# A minibinder on the surface of ribosomal protein uL18

Let's begin with the surface the binder covers. It is a stretch of beta strands, bordered by loops and helices, where oily and aromatic side chains lie among polar and charged ones. It belongs to our target, the bacterial large ribosomal subunit protein uL18.

Here is the target sequence: MESSLYKKTSGKARRALRVRKALKGCSLKPRLSVVKTNKHVYVQLIDDVEGKTLASISTLAKVAKTSGLTRKNQDNAKALGIKIAELGKGLQVDRVVFDRGAHKYHGVVAMVADGAREGGLQF

And here is the starting binder, 72 residues long: SRMLRAVFAAARRLRSLSPEQVIKVFNDVNILLYRPLSRRDRRRLYRIQRRVFRQMERYGDQGGMPPYFEVQ

This is the structural model for those sequences.
């Protein structure tokens, strides 16, 4: 971390840095990252220590299209949460750090979390 | 860093990358944003992220993106 850069910033920037540090994942407890756009949802399991994405899926994936998961909505978000949990279990992951990013914990983001818990991830 | 420079290089040719290569850029940006960065590099990565979303949507419109799955 380049601490001098961040120490010169406002209180808002200092809060953002603390949030990012608290959300770092590792191989034993990866970061479950949810990113959404106006049209789509992207979900990843990330090992921040090794700098690797362990698994990812989105409403753009070909498997999502054949399963009817092509749009951002709450039902599709829950299904993606269940699917990323299945991928995580195949990688022997059971605990994660949930990363909602800058999004509030409701709607699509909450439904991804609900699906991930239903699929067996603990957080 | 090596990953940061690779992402910047790939972003210059983003429209010519395969869907798999675009997914790798997307994944690497998410990793890099959680590392210490200059304000300039962080801003550039957010701009790249937006361009990556647009490219992924273009491929999605053409037939979907392949799943990205890395076994550890």
């Amino acid at each position: 971390m380049e601490s001098s850069l961040y120490k010169k910033t406002s209180g808002k920037a200092r809060r953002a840095l603390r949030v990012r540090k608290a959300l770092k994942g590792c191989s034993l407890k990866p970061r479950l990252s949810v990113v959404k756009t106006n049209k789509h949802v992207y979900v990843q399991l990330i090992d921040d220590v090794e700098g690797k994405t362990l698994a990812s899926i989105s409403t753009l994936a070909k498997v999502a299209k054949t399963s009817g998961l092509t749009r951002k909505n709450q039902d599709n978000a829950k299904a993606l949460g269940i699917k990323i949990a299945e991928l995580g279990k195949g990688l022997q992951v059971d605990r994660v750090v949930f990363d909602r990013g800058a999004h509030k914990y409701h709607g699509v983001v909450a439904m991804v979390a609900d699906g991930a818990r239903e699929g067996g991830l603990q957080f | 860093s090596r990953m940061l420079r690779a992402v910047f290089a790939a972003a210059r040719r983003l429209r010519s990358l395969s869907p798999e290569q675009v997914i790798k850029v997307f994944n690497d940006v998410n990793i890099l944003l959680y590392r210490p960065l200059s304000r300039r590099d962080r801003r550039r990565l957010y701009r790249i992220q937006r361009r990556v979303f647009r490219q992924m949507e273009r491929y999605g419109d053409q037939g979907g993106m392949p799943p990205y799955f890395e076994v550890q």

We will walk through a ranked series of candidates, comparing each with the baseline, the best design up to that point. All structures and changes in binding are computed, and none is confirmed by measurement.

## Methionine 65 to phenylalanine

Carrying methionine 65 to phenylalanine, the binder is predicted to attach about as firmly as before. In a binder loop, Met65 rests on target Leu60 and shares a backbone hydrogen bond with target Lys62. Phenylalanine keeps the leucine contact but loses the bond. The binder shifts, and its Phe69 meets target Ser56, which may offset the loss. The baseline stays.

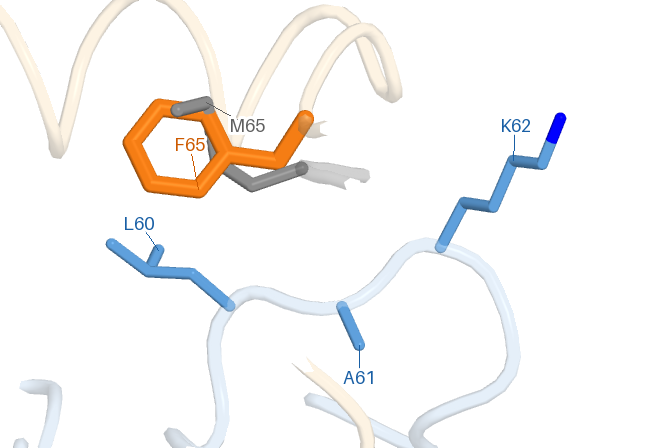
Methionine 65 to phenylalanine, with the old side chain gray, the new one orange, and target Leu60, Ala61 and Lys62 blue. Here and below, any dashes link polar atoms that lie close in one sampled model; the discussion ignores those that don't recur across predictions.

## Valine 71 to isoleucine

My expectation, from the model, is that valine 71 to isoleucine leaves binding essentially unchanged. Val71, in the binder's tail, has no stable partner, and isoleucine only grazes target Leu54. The extra carbon probably buries too little surface to matter, and we keep valine.

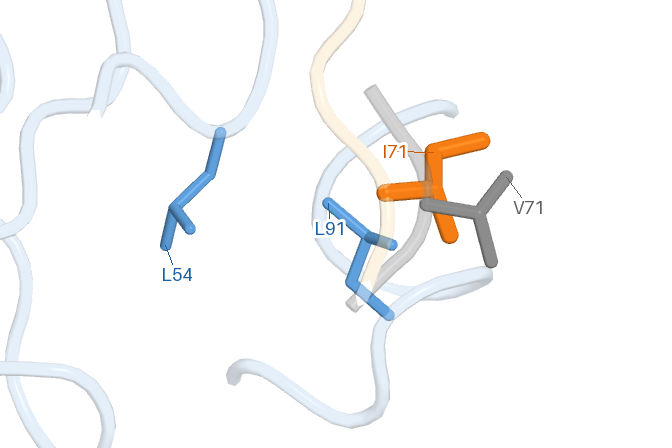
Valine 71 to isoleucine, with target Leu54 and Leu91.

## Leucine 37 to histidine

Judged against the baseline, leucine 37 to histidine confers no real change in predicted binding. The binder settles differently, but neither side chain at this loop position holds on to the target, which may explain why the added polarity matters so little. Leucine remains.

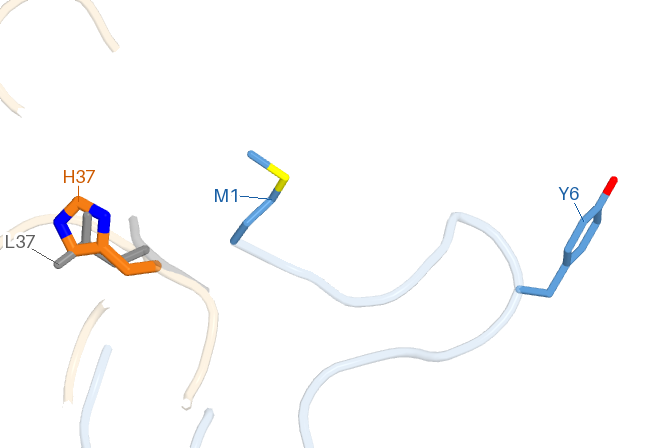
Leucine 37 to histidine, with target Met1 and Tyr6.

## Isoleucine 31 to alanine

By the model's reckoning, the isoleucine 31 to alanine variant is a far weaker binder than the baseline. Ile31 reaches from the binder's second helix to lie against target Gly51 and Lys52. With alanine, the model cannot place the binder reliably. Glycine leaves backbone exposed for a partner to cover, and a lone methyl group is probably too short for the job. We keep isoleucine.

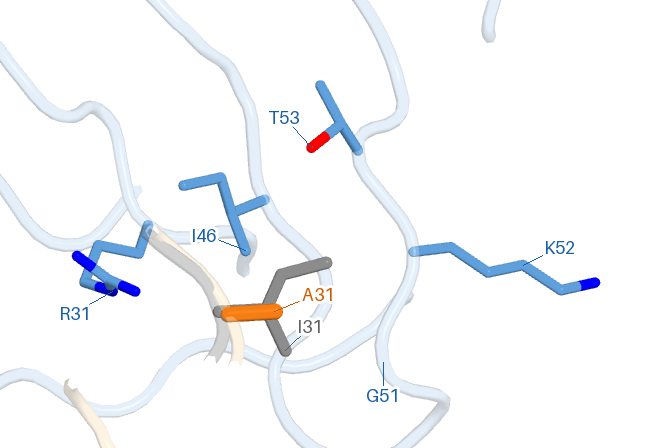
Isoleucine 31 to alanine, overlaid on the baseline's pose, with target Ile46, Gly51 and Lys52.

## Glycine 63 to tryptophan

With glycine 63 to tryptophan, the binder is expected to hold on with about equal firmness. This loop glycine brushes target Lys62 and Lys65, and tryptophan, for all its bulk, brushes only Lys65. The binder moves, and its Asn30 loses a hydrogen bond to target Ser33 and contact with target Ile46, at no evident cost. The baseline stands.

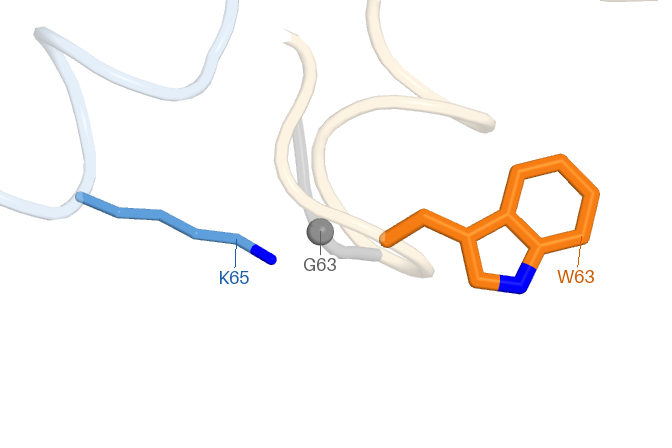
Glycine 63 to tryptophan, with target Lys65.

## Tyrosine 34 to aspartate

The prediction is that tyrosine 34 to aspartate weakens binding. On the binder's second helix, Tyr34 lies against target Arg20 and Arg31 and hydrogen bonds to target Asp99. The aspartate variant has no dependable placement. Those arginines might seem to welcome an acid, but target Asp48 and Asp99 are also nearby, so I suspect charge repulsion. Aspartate is set aside.

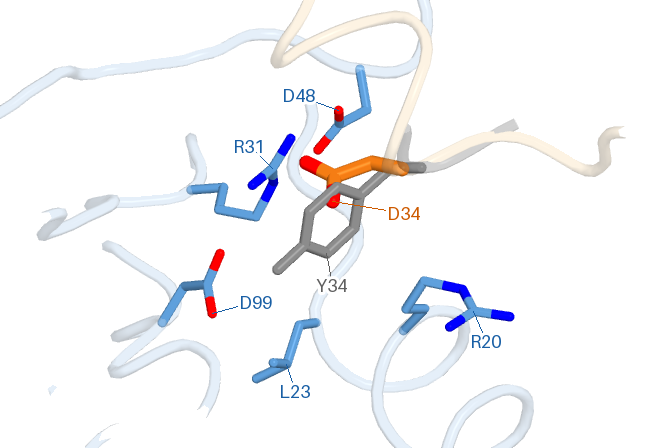
Tyrosine 34 to aspartate, overlaid on the baseline's pose, with target Arg20, Arg31, Asp48 and Asp99.

## Tyrosine 34 to tryptophan

Against the baseline, tyrosine 34 to tryptophan brings little change in computed binding. The larger ring leans on target Leu23, Arg31 and Asp99, giving up tyrosine's hydrogen bond and its contact with target Arg20. Binder Glu57 also parts from target His40. The new packing may roughly balance these losses, and the baseline is unchanged.

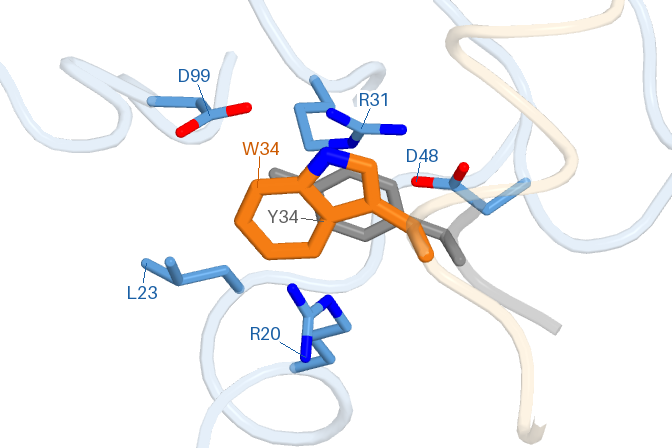
Tyrosine 34 to tryptophan, with target Arg20, Leu23, Arg31 and Asp99.

## Arginine 42 to lysine

The model rates the arginine 42 to lysine variant about as good a binder as the baseline. Arg42, on the binder's third helix, sits near another positive charge, target Arg20. Lysine instead skims target Leu17, and as the binder shifts, its Tyr46 hydrogen bonds to target Arg20. That sounds helpful, so the contacts don't explain the tie. We keep arginine.

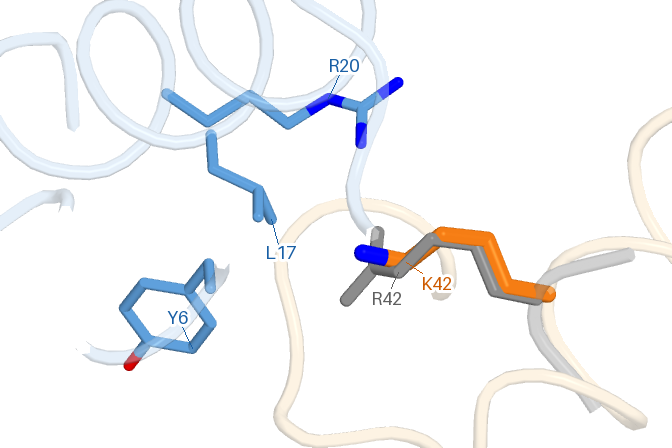
Arginine 42 to lysine, with target Tyr6, Leu17 and Arg20.

## Asparagine 27 to glutamine

Carrying asparagine 27 to glutamine, the binder is predicted to attach with much the same firmness. Asn27, on its second helix, hydrogen bonds to target Gln44 and touches target Thr53. The longer amide keeps Thr53 but bonds to target Ser56 instead. In the shifted complex, binder Val71 meets target Leu54 and Ala55, while binder Asn30 loses its bond to target Gln44. It looks like an even trade, and asparagine stays.

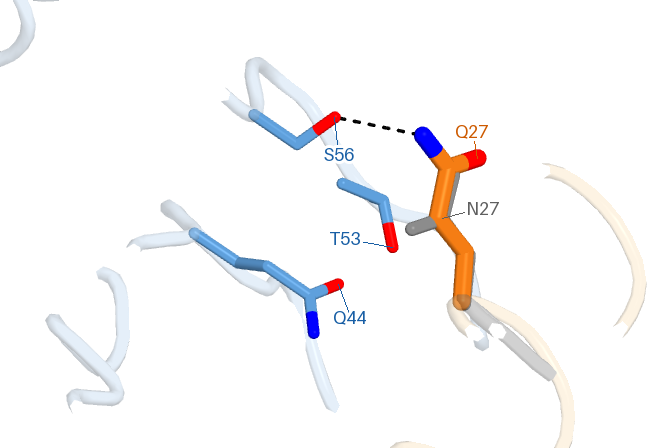
Asparagine 27 to glutamine, with target Gln44, Thr53 and Ser56.

## Asparagine 27 to leucine

My reading of the prediction is that asparagine 27 to leucine leaves binding about where it is. Leucine's side chain cannot hydrogen bond, but it fits against target Gln44 and Thr53. Binder Phe26 loses touch with target Gln44, and binder Asn30 with target Ile46. Packing can apparently stand in for the amide's bond here. The baseline holds.

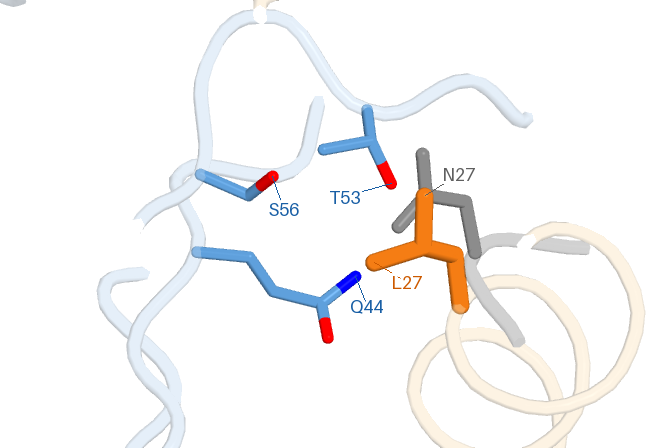
Asparagine 27 to leucine, with target Gln44, Thr53 and Ser56.

## Serine 38 to threonine

Compared with the baseline, serine 38 to threonine confers no appreciable change in modelled binding. Both are small hydroxyl-bearing residues, and neither engages the target consistently from this binder loop. Serine is retained.

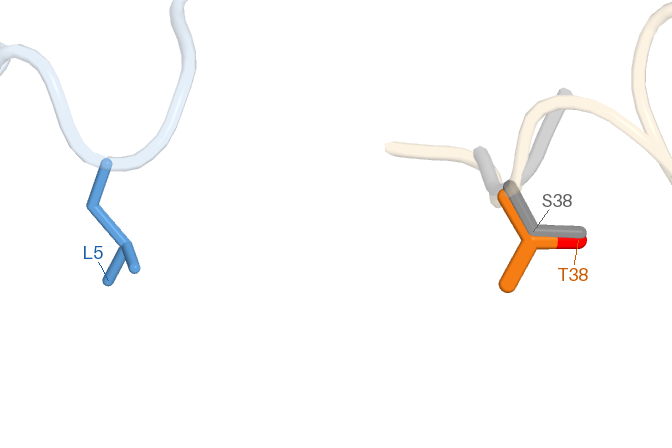
Serine 38 to threonine, with target Leu5.

## Tyrosine 34 to asparagine

By the model's reckoning, the tyrosine 34 to asparagine variant is a stronger binder than the baseline. Asparagine stays against target Arg31, leaves target Arg20 and Asp99, and hydrogen bonds to target Asp48 and the backbone of target Leu23. Recall aspartate, which is nearly the same size. The neutral amide can donate hydrogen bonds where the carboxylate cannot, which plausibly separates their outcomes. This candidate becomes the baseline.

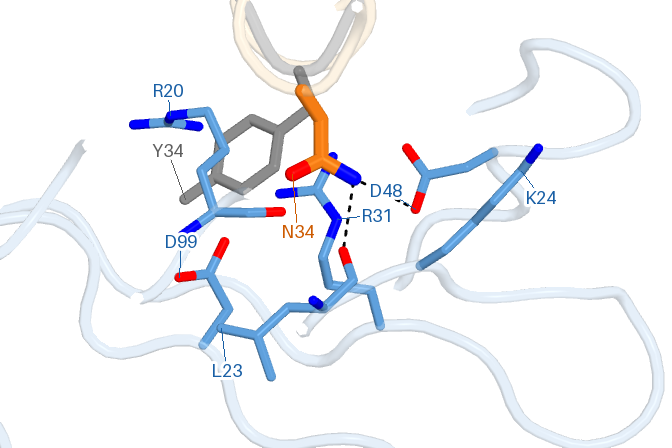
Tyrosine 34 to asparagine, with target Leu23, Arg31, Asp48 and Asp99.

## Isoleucine 31 to methionine

With isoleucine 31 to methionine, the binder is expected to attach far less firmly. Isoleucine still covers target Gly51 and Lys52 in the baseline, whereas the variant finds no convincing arrangement. Methionine is oily and similar in volume, so I infer that shape matters too: its flexible chain may be a poor substitute for a compact branch. Isoleucine stays.

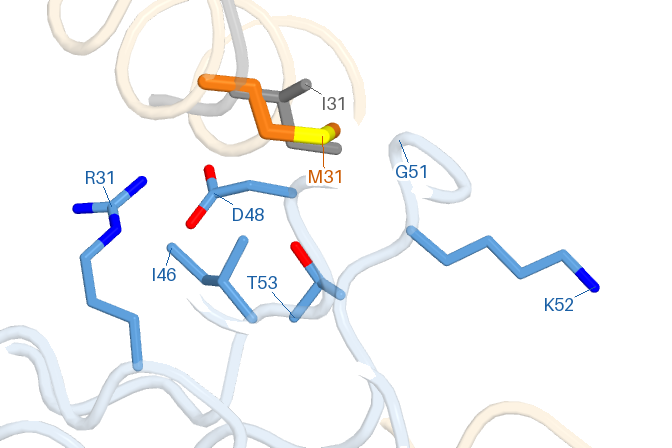
Isoleucine 31 to methionine, with target Ile46, Gly51 and Lys52.

## Phenylalanine 26 to histidine

The forecast is that phenylalanine 26 to histidine greatly weakens binding. Phe26, on the binder's second helix, rests against target Tyr42. With histidine, the binder's position becomes uncertain. A smaller, more polar ring is costlier to take out of water and probably suits this aromatic contact poorly. We keep phenylalanine.

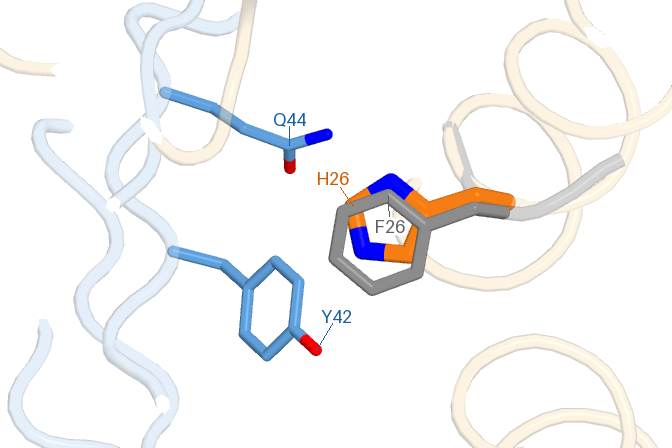
Phenylalanine 26 to histidine, overlaid on the baseline's pose, with target Tyr42 and Gln44.

## Isoleucine 31 to alanine, alongside Asn34

Judged against the baseline that now carries Asn34, isoleucine 31 to alanine confers sharply diminished predicted binding. The side chain covering target Gly51 and Lys52 is cut back, and again no trustworthy complex emerges. Binder Asn34 apparently cannot make up for it, so the substitution is dropped.

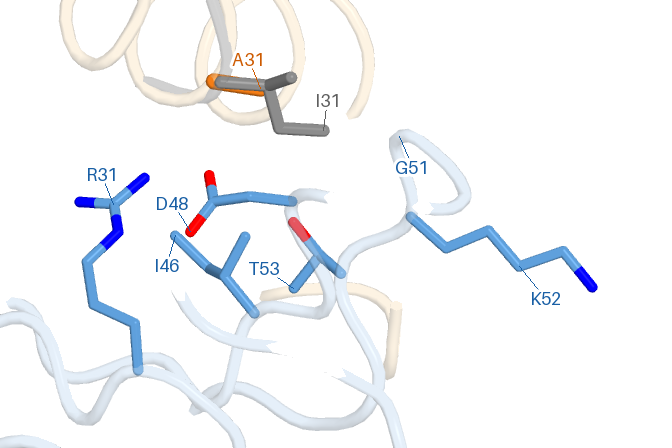
Isoleucine 31 to alanine, overlaid on the baseline's pose, with target Ile46, Asp48, Gly51 and Lys52.

## Proline 67 to glutamine

In the model's estimate, the proline 67 to glutamine variant binds more strongly than the baseline. Pro67, in the binder's tail, makes only glancing contact with target Ser56. Glutamine settles against Val63 on a target helix. The gain may come from that contact, or from freeing the backbone from proline's ring. We carry Gln67 forward with Asn34.

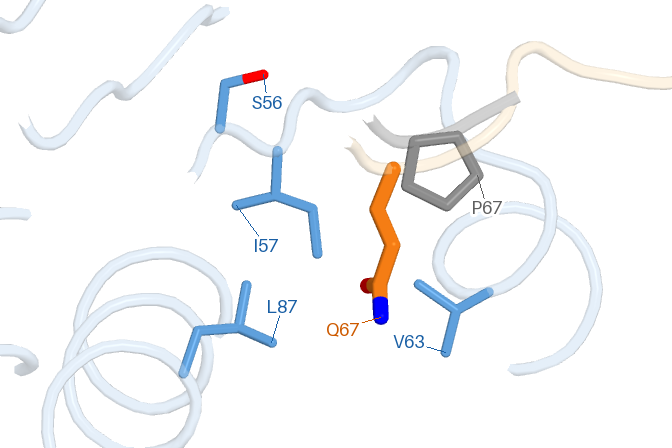
Proline 67 to glutamine, with target Ser56, Ile57, Val63 and Leu87.

## Asparagine 34 to tyrosine

Carrying asparagine 34 to tyrosine, the binder is predicted to attach less firmly. In this baseline, its Asn34 simply rests on target Arg31. Tyrosine spreads across target Arg20, Arg31 and Asp99 and hydrogen bonds to the last, while binder Asn30 gains a backbone hydrogen bond to target Arg31. But binder Met65 loses its backbone bonds to target Leu60 and Lys62. Richer local contacts may therefore come at a price elsewhere. Asparagine stays.

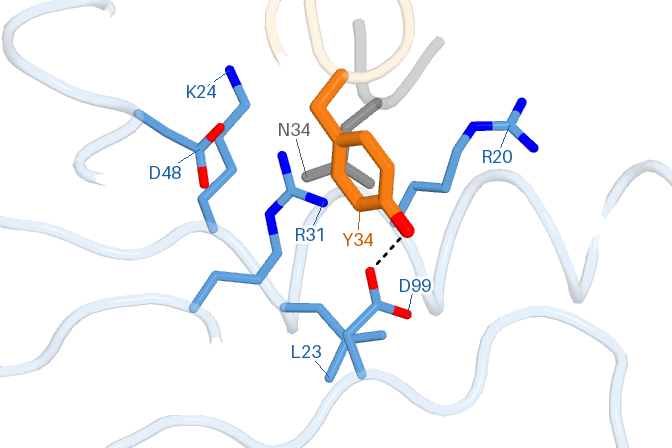
Asparagine 34 to tyrosine, with target Arg20, Arg31 and Asp99.

## Glutamine 49 to arginine

My expectation, from the model, is that glutamine 49 to arginine greatly strengthens binding. Gln49, on the binder's third helix, has no lasting target contact, and arginine only just reaches target Val35, which hardly explains the gain.

Elsewhere, binder Asn27 now packs against and hydrogen bonds to target Tyr42, and adds a backbone hydrogen bond to target Gln44. Binder Phe26 loses contact with that glutamine, and binder Asn30 loses its bonds to target Arg31 and Ser33. The benefit may be indirect, through how the second helix sits. This is our new baseline.

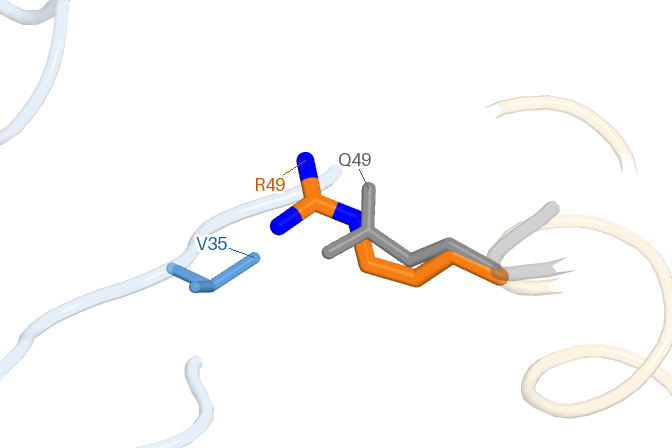
Glutamine 49 to arginine, with target Val35.

## Glutamine 67 to phenylalanine

Set against the baseline, glutamine 67 to phenylalanine confers much poorer predicted binding. Where glutamine meets target Val63, the ring also reaches target Ile57, Ala61 and Leu69. Meanwhile binder Phe69 loses target Thr53. Perhaps accommodating the ring strains the tail, but the contacts don't account for so large a drop. We keep glutamine.

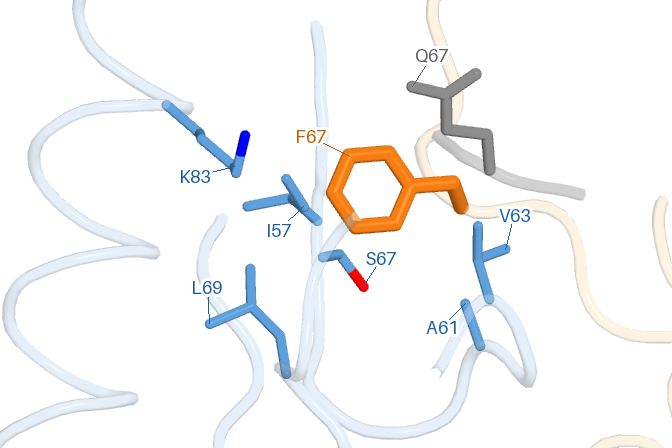
Glutamine 67 to phenylalanine, with target Ile57, Ala61, Val63 and Leu69.

## What this target wants from a binder

The best design of the series combines tyrosine 34 to asparagine, proline 67 to glutamine and glutamine 49 to arginine. It is predicted to bind far better than the start, with a confidently modelled interface.

Here is its sequence: SRMLRAVFAAARRLRSLSPEQVIKVFNDVNILLNRPLSRRDRRRLYRIRRRVFRQMERYGDQGGMPQYFEVQ

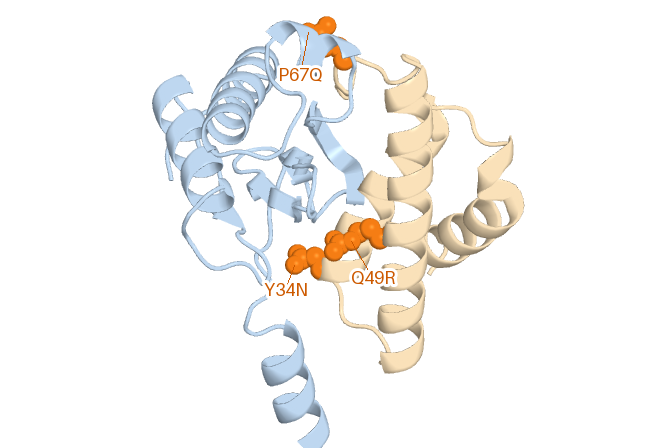
The whole final complex, with the target pale blue, the binder pale orange, and binder Asn34, Arg49 and Gln67 as orange spheres.

The predictions favor a second helix anchored by phenylalanine at 26, against target Tyr42, and isoleucine at 31, over target Ile46, Gly51 and Lys52. Between them, binder Asn27 and Asn30 hydrogen bond to target Gln44, although position 27 also accepts glutamine or leucine in the starting design. At 34, the preference is for a small, neutral amide beside target Leu23 and Arg31.

On the third helix, arginine is favored at 49, for reasons that remain unclear. Binder Phe53, Met56 and Glu57 cover the area around target His40 and Leu60, though no candidate tests them. In the tail, glutamine is favored at 67, against target Val63, while binder Phe69 and Val71 pair backbone to backbone with target Ser56 and Leu54. The substitutions tried at binder positions 37, 38, 42, 63, 65 and 71 make little predicted difference.

As for what to avoid in the binder, the predictions argue against a short or unbranched side chain at 31, histidine at 26, an acid or a return to tyrosine at 34, and phenylalanine at 67, however much target surface its ring appears to cover.